# A nanobody against a pyridoxamine 5'-phosphate oxidase family protein

Our target was a pyridoxamine 5'-phosphate oxidase family protein from Alphaproteobacteria.

Target sequence: MTDLSQPDRLDDLVNHIQFRLAAAVSDYSAPWRTPMLATIADGGSTPTLRTVVIRTVDSIAGCVRIYTDRRSDKIGQIADCSAVELGFWDPSASEQLRVAGRAQILTNADAVDTAWAGLRPEARLIYRSATVSGAPLDAATPILPDAGGRDVFTVIEIRWERWDWLWLDQHSHHRARIHWSTDGERRAEWIVP

Starting nanobody, numbered sequentially along its chain: QVQLVESGGGLVQSGDSLRLSCTASGRSLRYFTRGWYRQAPGKRRELVADINPAGKTNYADSVKGRFTISRDNTKDTVYLQMNSLKPEDTAVYYCNARPSFMPPGYWGKGTQVTVSS

Here is the predicted structure of the unmutated complex.
Amino acid sequence: MTDLSQPDRLDDLVNHIQFRLAAAVSDYSAPWRTPMLATIADGGSTPTLRTVVIRTVDSIAGCVRIYTDRRSDKIGQIADCSAVELGFWDPSASEQLRVAGRAQILTNADAVDTAWAGLRPEARLIYRSATVSGAPLDAATPILPDAGGRDVFTVIEIRWERWDWLWLDQHSHHRARIHWSTDGERRAEWIVP
Amino acid sequence: QVQLVESGGGLVQSGDSLRLSCTASGRSLRYFTRGWYRQAPGKRRELVADINPAGKTNYADSVKGRFTISRDNTKDTVYLQMNSLKPEDTAVYYCNARPSFMPPGYWGKGTQVTVSS
Repeated sequence: MTDLSQPDRLDDLVNHIQFRLAAAVSDYSAPWRTPMLATIADGGSTPTLRTVVIRTVDSIAGCVRIYTDRRSDKIGQIADCSAVELGFWDPSASEQLRVAGRAQILTNADAVDTAWAGLRPEARLIYRSATVSGAPLDAATPILPDAGGRDVFTVIEIRWERWDWLWLDQHSHHRARIHWSTDGERRAEWIVP
Repeated sequence: QVQLVESGGGLVQSGDSLRLSCTASGRSLRYFTRGWYRQAPGKRRELVADINPAGKTNYADSVKGRFTISRDNTKDTVYLQMNSLKPEDTAVYYCNARPSFMPPGYWGKGTQVTVSS
């Protein structure tokens, strides 16, 4: 029986979540590898969602990175409103993580070049498409990206501010919230599921 | 429902080997610490071996060098390879799965291992 007065269990939970986030980067079969990313459109009035792939996790800096095509809707949305949320779900473990934070489109050429160079050649092919995802299928003549797709390749860094963790256990459900300061300090608490 | 089902127990001679298996169903336990405990008549249940999600193993002193714990996350199964068995190893062996952040976790019903001299 979990005793909610035992704060050392919250440190173990944080370590568990960090392990799973690291596994999302290295294990292609990990369910947390492909979370949903929420962004805000229409001047702050409309939520939008899509699946993204977790590419890096830096637990010291408190951030994750994803790759996207700068022609996608999410880029303009993030530029207008940086508040985002990632939703992770593992149906086999009945374990959910929500990560709220701020997104930044990386402009440092060296960082983006390093990410691009690290992609497997087959992973670069999506950035070479002349068509833009979401466009009408009968749309105008395609315009090819230059530089083998590098000119549209974009890195989004999401600095986390809050984790909301939910585990649906057969005996009882459990939920915790972890608040992260800009210095990486954290405050964790068990909350009502 | 999470269920843990042990198999592989039985009666063997001193010096023999057995391999225990424990398969989970109901949910994935890939991110749980998986373990084996044993209980001999009149004794408390004791840890034999465990293995965390990263693959780090821990063994009771009495079994080091003779027993090996391993896991196969694609089958949600944990194994205990028991070599050079001694009559002192006679016990009911229970598998356990627990998260690091929340005991007591899940227990199997146990499998009997009997080692005759």

The structures and binding effects that follow may be plausible, but all were computed and none was measured.

## The CDR3 loop

Let's begin with P104H, in the nanobody's third binding loop, CDR3. This mutant was more likely to bind than the starting design, by the model. Pro104 had only grazed the target's Met1, and His104 found no lasting partner, so the contacts did not explain the gain. Proline restricts the backbone, and replacing it may have let the loop settle more comfortably. The mutant became the template, meaning the best design so far, on which the next change was made.

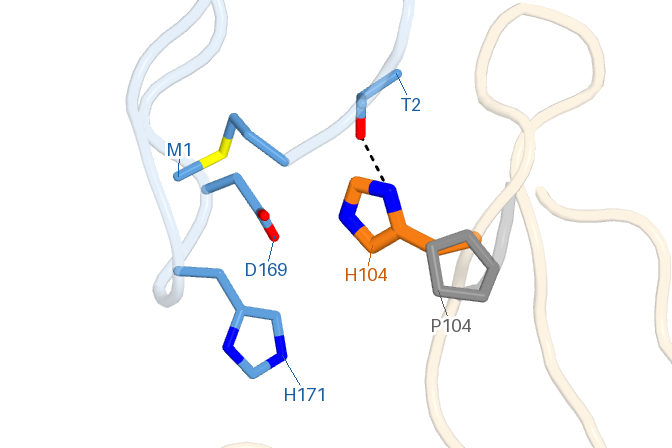
P104H near the target's Met1, Thr2, Asp169 and His171, with the old side chain in gray, the new one in orange and target residues in blue. Dashes in these pictures mark polar contacts in a single prediction; some don't hold up in repeat predictions, and the text doesn't count them.

In the same loop, S100Y made binding far less likely, by the model. The small Ser100 had sat lightly against the target's Arg9, Asp12 and His16, along one face of a helix. Tyr100 rested on Asp12, while the nanobody's Met102 lost its contact with the target's Trp190. One reading is that making room for the ring displaced a neighboring part of the loop. The template kept its serine.

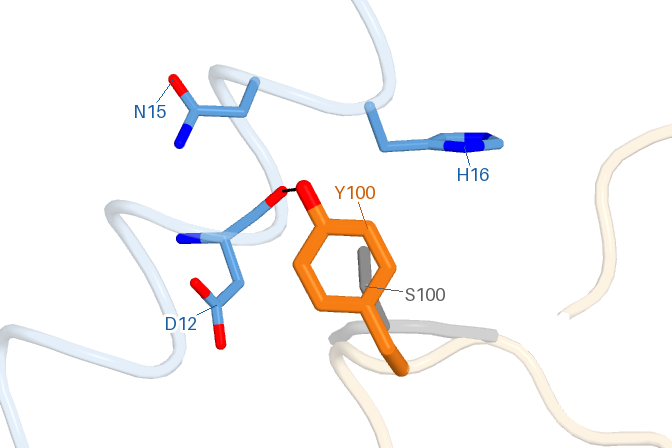
S100Y beside the target's Asp12, Asn15 and His16.

## Where CDR1 and CDR3 meet the target

The next mutant paired R27Q in CDR1 with Y106L in CDR3, and the model judged it far less likely to bind than the template. Arg27 had hydrogen-bonded to the target's backbone at both Ala93 and Leu168, bridging two stretches of chain. The shorter Gln27 lay against Ala93 and kept only that bond. Tyr106 had hydrogen-bonded to the target's Asp169 and leaned on Gln170, whereas Leu106 merely brushed Asp169 and His171.

New contacts appeared elsewhere, including one between the nanobody's Phe101 and the target's Trp190, but evidently did not compensate. Each change cost a hydrogen bond, and because they came together we cannot divide the blame. Neither was kept.

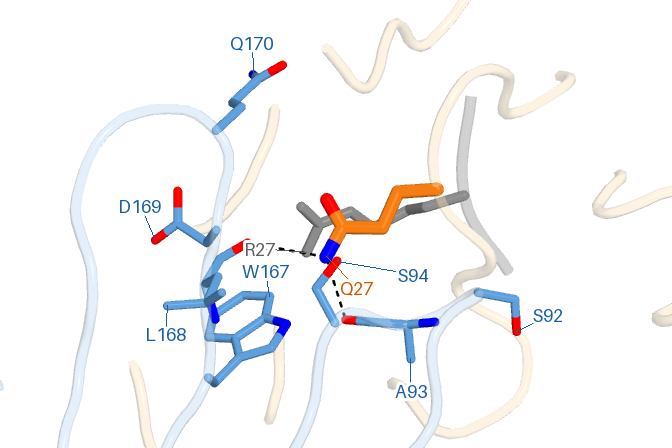
R27Q among the target's Ser92 to Ser94 and Trp167 to Gln170.

With P103E, in CDR3, the predicted chance of binding stayed about the same. Pro103 had lain against the target's Arg9. You might expect a glutamate to pair with that positive charge, but Glu103 made only glancing contact and formed no salt bridge. Having opposite charges nearby was not enough here, and the template stood.

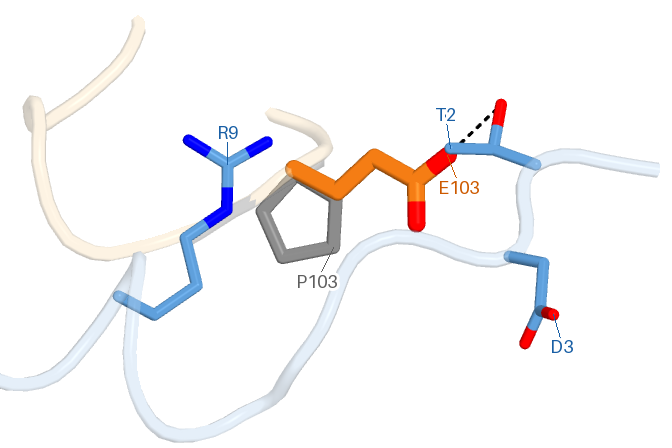
P103E next to the target's Thr2, Asp3 and Arg9.

Back in CDR1, R27F gave a mutant that was less likely to bind, by the model. Phe27 settled against the target's Ala93 and Trp167, but its ring could not replace the hydrogen bonds from arginine to the backbone of Ala93 and Leu168. This time position 27 changed alone, and the result suggests that those bonds were worth more than the nonpolar contact. His104 of the nanobody also picked up the target's Thr2, without rescuing the mutant. Arg27 stayed.

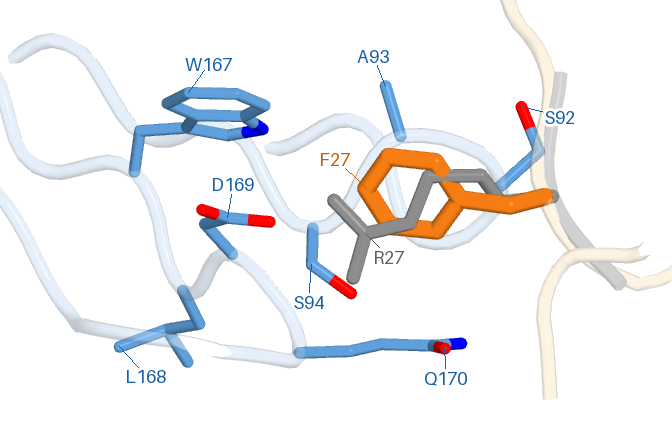
R27F with the target's Ala93, Trp167, Leu168 and their neighbors.

Three residues along, R30M left the nanobody about as likely to bind as before, in the model's estimate. Arg30 had formed a salt bridge with the target's Asp27, which the uncharged Met30 scarcely reached. Salt bridges open to water often contribute little, since water already stabilizes both charges, and that may have applied here. Notice how differently two arginines in one loop responded to replacement. The change was not carried forward.

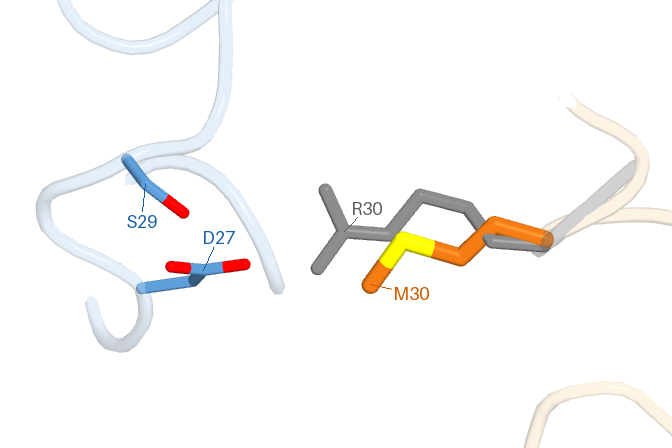
R30M near the target's Asp27 and Ser29.

## Along the target's N-terminal helices

Over in CDR2, P53S lowered the modelled likelihood of binding. Both Pro53 and Ser53 sat against the target's Phe19, so no missing partner accounted for the drop. Proline's nonpolar ring generally suits an aromatic face better than a small polar side chain does, and it also stiffens a loop. Either property could have mattered, and the template retained Pro53.

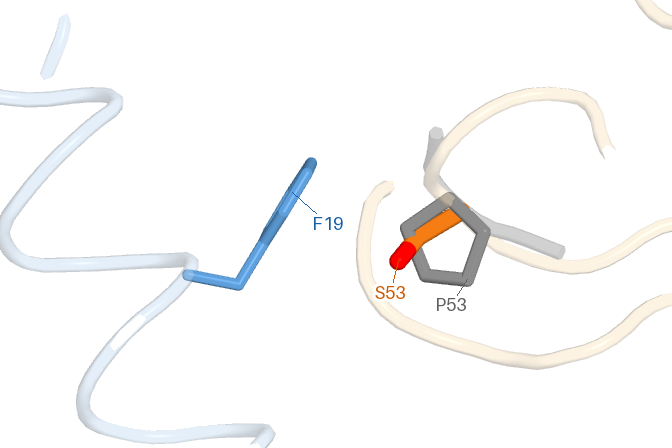
P53S beside the target's Phe19.

Then came P103Y in CDR3, which the model found neither more nor less likely to bind, to any clear degree. Tyr103 preserved proline's contact with the target's Arg9, added one with Gln6 and hydrogen-bonded to Asp8. Meanwhile, the nanobody's Arg27 lost its bond to the backbone of the target's Ala93. Gains and losses may have cancelled, which is a reason to look across the whole interface after any change. Pro103 remained in place.

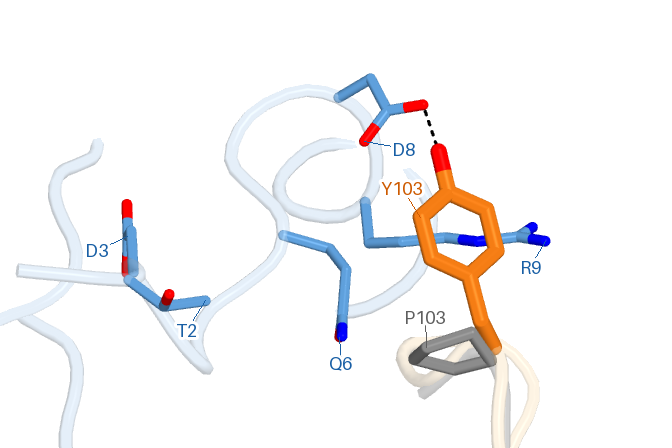
P103Y among the target's Thr2, Asp3, Gln6, Asp8 and Arg9.

## The strands around Trp167

Two CDR3 changes, M102L and G105E, arrived together and made binding more likely, by the model. Met102 had rested on the target's His174 and Trp190. Leu102 kept both, reached Trp167 as well, and used its backbone to hydrogen-bond to Arg9. Position 105 had no stable contact with the target as either glycine or glutamate.

The surrounding interface shifted too. The nanobody's Arg27 gained contact with the target's Ala93 and Trp167, and its Tyr31 with His16. Its Pro99 and Phe101 eased off Trp167, and its framework residue Val2 lost a backbone hydrogen bond to the target's Gln170. A branched leucine fitting among aromatic rings is an attractive explanation, but neither change was tested alone, so the credit belongs to the pair. Both entered the template.

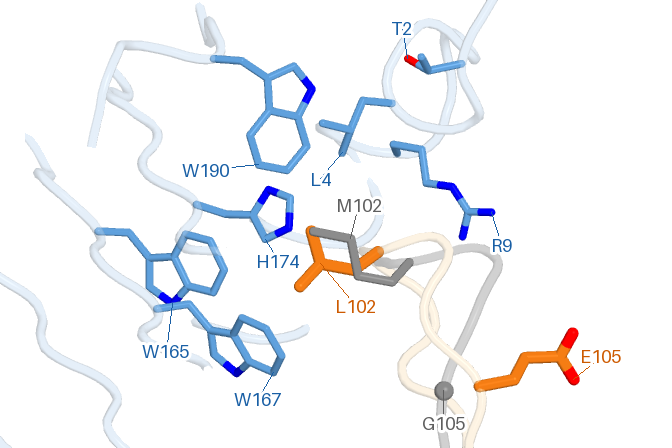
M102L and G105E, with target residues including Arg9, Trp165, Trp167, His174 and Trp190.

On this new template, H104P restored the original proline, and the model rated the mutant far less likely to bind. By now His104 had acquired partners: it lay against the target's Trp167 and His174 and hydrogen-bonded to Ser172. Pro104 held on to none of them. The nanobody's Arg27, Ser100 and Pro103 also lost contact with the target's Ala93, Asp12 and Asp3, respectively. Histidine offers a flat ring that can also hydrogen-bond, which plausibly suited this partly aromatic, partly polar patch. It stayed.

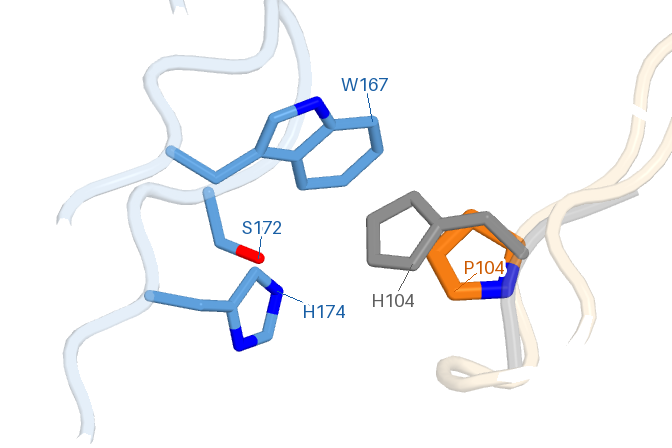
H104P facing the target's Trp167, Ser172 and His174.

## The helix face from Arg9 to Arg20

Combining Y31L in CDR1 with S100D in CDR3 sharply reduced the predicted likelihood of binding. Tyr31 had spread across the target's His16, Phe19 and Arg20, while the smaller Leu31 missed Phe19. Asp100 kept serine's backbone hydrogen bond to the target's Arg9 but no longer lay against Asp12, perhaps because the two negative charges repelled.

Other CDR1 contacts rearranged. Arg30 bonded to the target's Asp90 and Ser92 but came close to the positively charged Arg20. The nanobody's Ser28 lost its backbone pairing with Ser92, and Arg27 no longer pressed against the target's Ala93. Either change, or both, could have done the damage, and the template took neither.

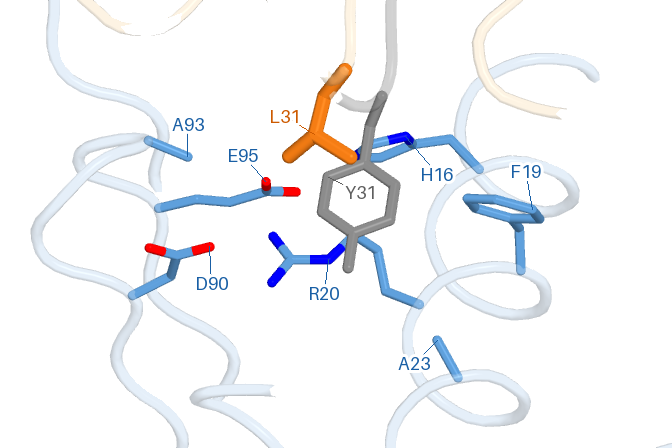
Y31L with target residues including His16, Phe19, Arg20 and Ala23.

## Around Trp167 and Asp169

At the end of CDR3, Y106F made little difference to the chance of binding, by the model. Earlier, Tyr106 had hydrogen-bonded to the target's Asp169, but in this template it only skimmed Asp169 and Trp167. Phe106 likewise skimmed Asp169, and the nanobody's Gln1 gained a contact with the target's Gln170. The hydroxyl apparently had little left to do, so removing it cost little. The template was unchanged.

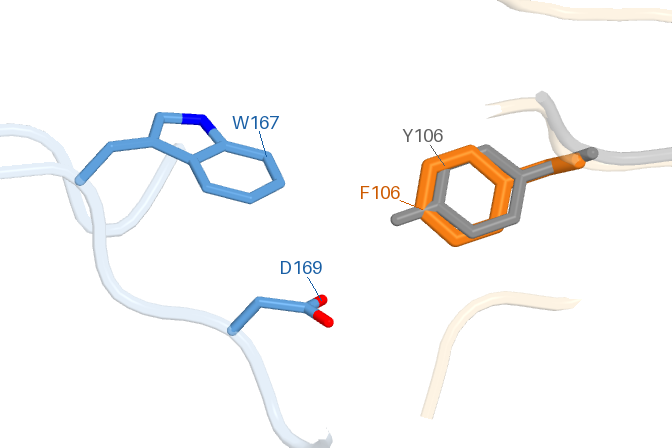
Y106F near the target's Trp167 and Asp169.

Near the other end of that loop, P99L produced a mutant that the model considered more likely to bind. Pro99 had been left with just a faint contact to the target's Arg9. Leu99 reached Trp167, putting a nonpolar side chain against the broad indole ring. Next door, Ser100 gained a hydrogen bond to the target's Asp12, although Arg27 lost its close packing with the target's Ala93. The added nonpolar contact, a freer backbone or both may explain the gain. This mutant became the template.

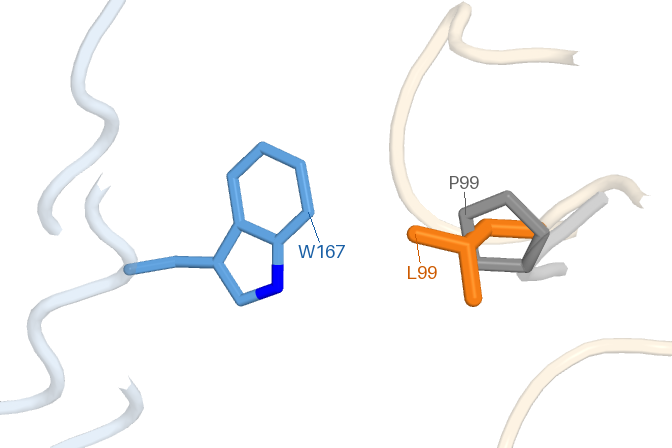
P99L beside the target's Trp167.

With Leu99 in place, H104P was tried again, and binding became less likely, by the model. This time Pro104 did rest on the target's Trp167, which may be why the penalty was smaller than before. It still lacked histidine's contact with His174 and hydrogen bond to Ser172. The target's Arg9 also lost its hydrogen bond to the nanobody's Leu102 and its contact with Pro103. His104 was retained.

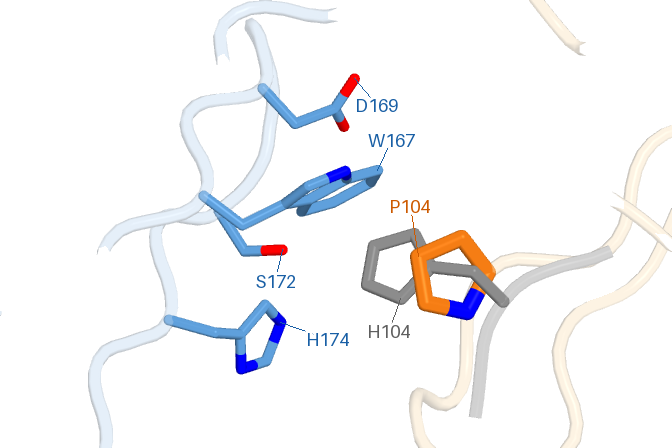
H104P with the target's Trp167, Asp169, Ser172 and His174.

A mutant carrying R30P in CDR1 and L99I in CDR3 came out far less likely to bind in the model. The direct contacts offered little explanation: neither Arg30 nor Pro30 had a steady partner, and Ile99 met the target's Trp167 as Leu99 had. Elsewhere, the nanobody's Ala54 and Pro103 came away from the target's Phe19 and Arg9, respectively, while its Tyr31 gained a hydrogen bond to Arg20. Proline might have distorted CDR1, or isoleucine's branch near the backbone might have shifted CDR3, but this mutant could not tell those apart. Both changes were dropped.

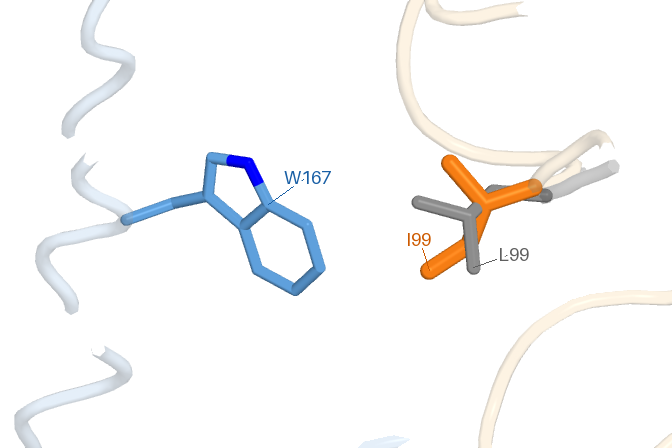
L99I next to the target's Trp167.

## The interface as a whole

So the best design was the template that emerged from P99L, which also carried M102L, P104H and G105E. All four changes lay in CDR3. By the model, it was far more likely to bind than the starting nanobody, and its interface was predicted with confidence.

Final sequence: QVQLVESGGGLVQSGDSLRLSCTASGRSLRYFTRGWYRQAPGKRRELVADINPAGKTNYADSVKGRFTISRDNTKDTVYLQMNSLKPEDTAVYYCNARLSFLPHEYWGKGTQVTVSS

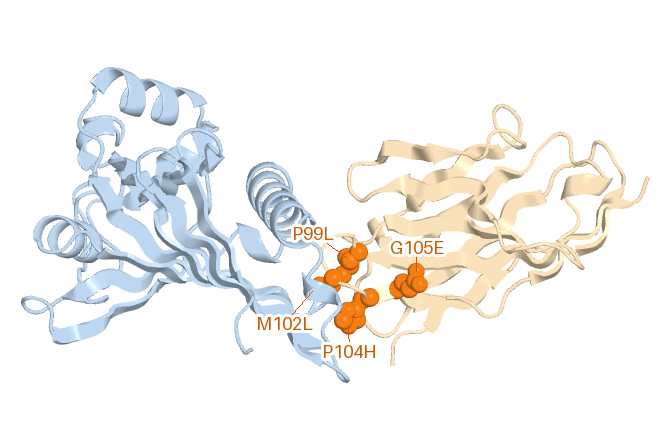
The whole final complex, with the target in pale blue, the nanobody in pale orange and the side chains that differ from the start as orange spheres.

What, then, did this target want from a binder? On its aromatic strands, the predictions favored nonpolar and ring-shaped side chains from CDR3. Leucine at 99 covered the target's Trp167, and histidine at 104 met Trp167, His174 and Ser172. Leucine at 102, tested only together with Glu105, sat among the target's Trp165, Trp167, His174 and Trp190.

Along the target's helix, the favored design had a small, neutral serine at 100 beside Asp12, a broad tyrosine at 31 across His16, Phe19 and Arg20, and a proline at 53 against Phe19. The nanobody's Phe101 spanned helix and strand, and its Ser28 paired with the backbone of the target's Ser92, though neither was varied. At binder position 27, the predictions preferred arginine, a long hydrogen-bond donor that reached the target's backbone at both Ala93 and Leu168.

The binder tolerated methionine at 30, glutamate or tyrosine at 103, and phenylalanine at 106, with no predicted benefit. The pairs R27Q with Y106L, Y31L with S100D, and R30P with L99I were strongly disfavored, although their individual shares remained unknown. Most clearly, the predictions argued against a bulky ring at 100, a return to proline at 104, serine in place of proline at 53, and trading the hydrogen bonds at 27 for nonpolar contact.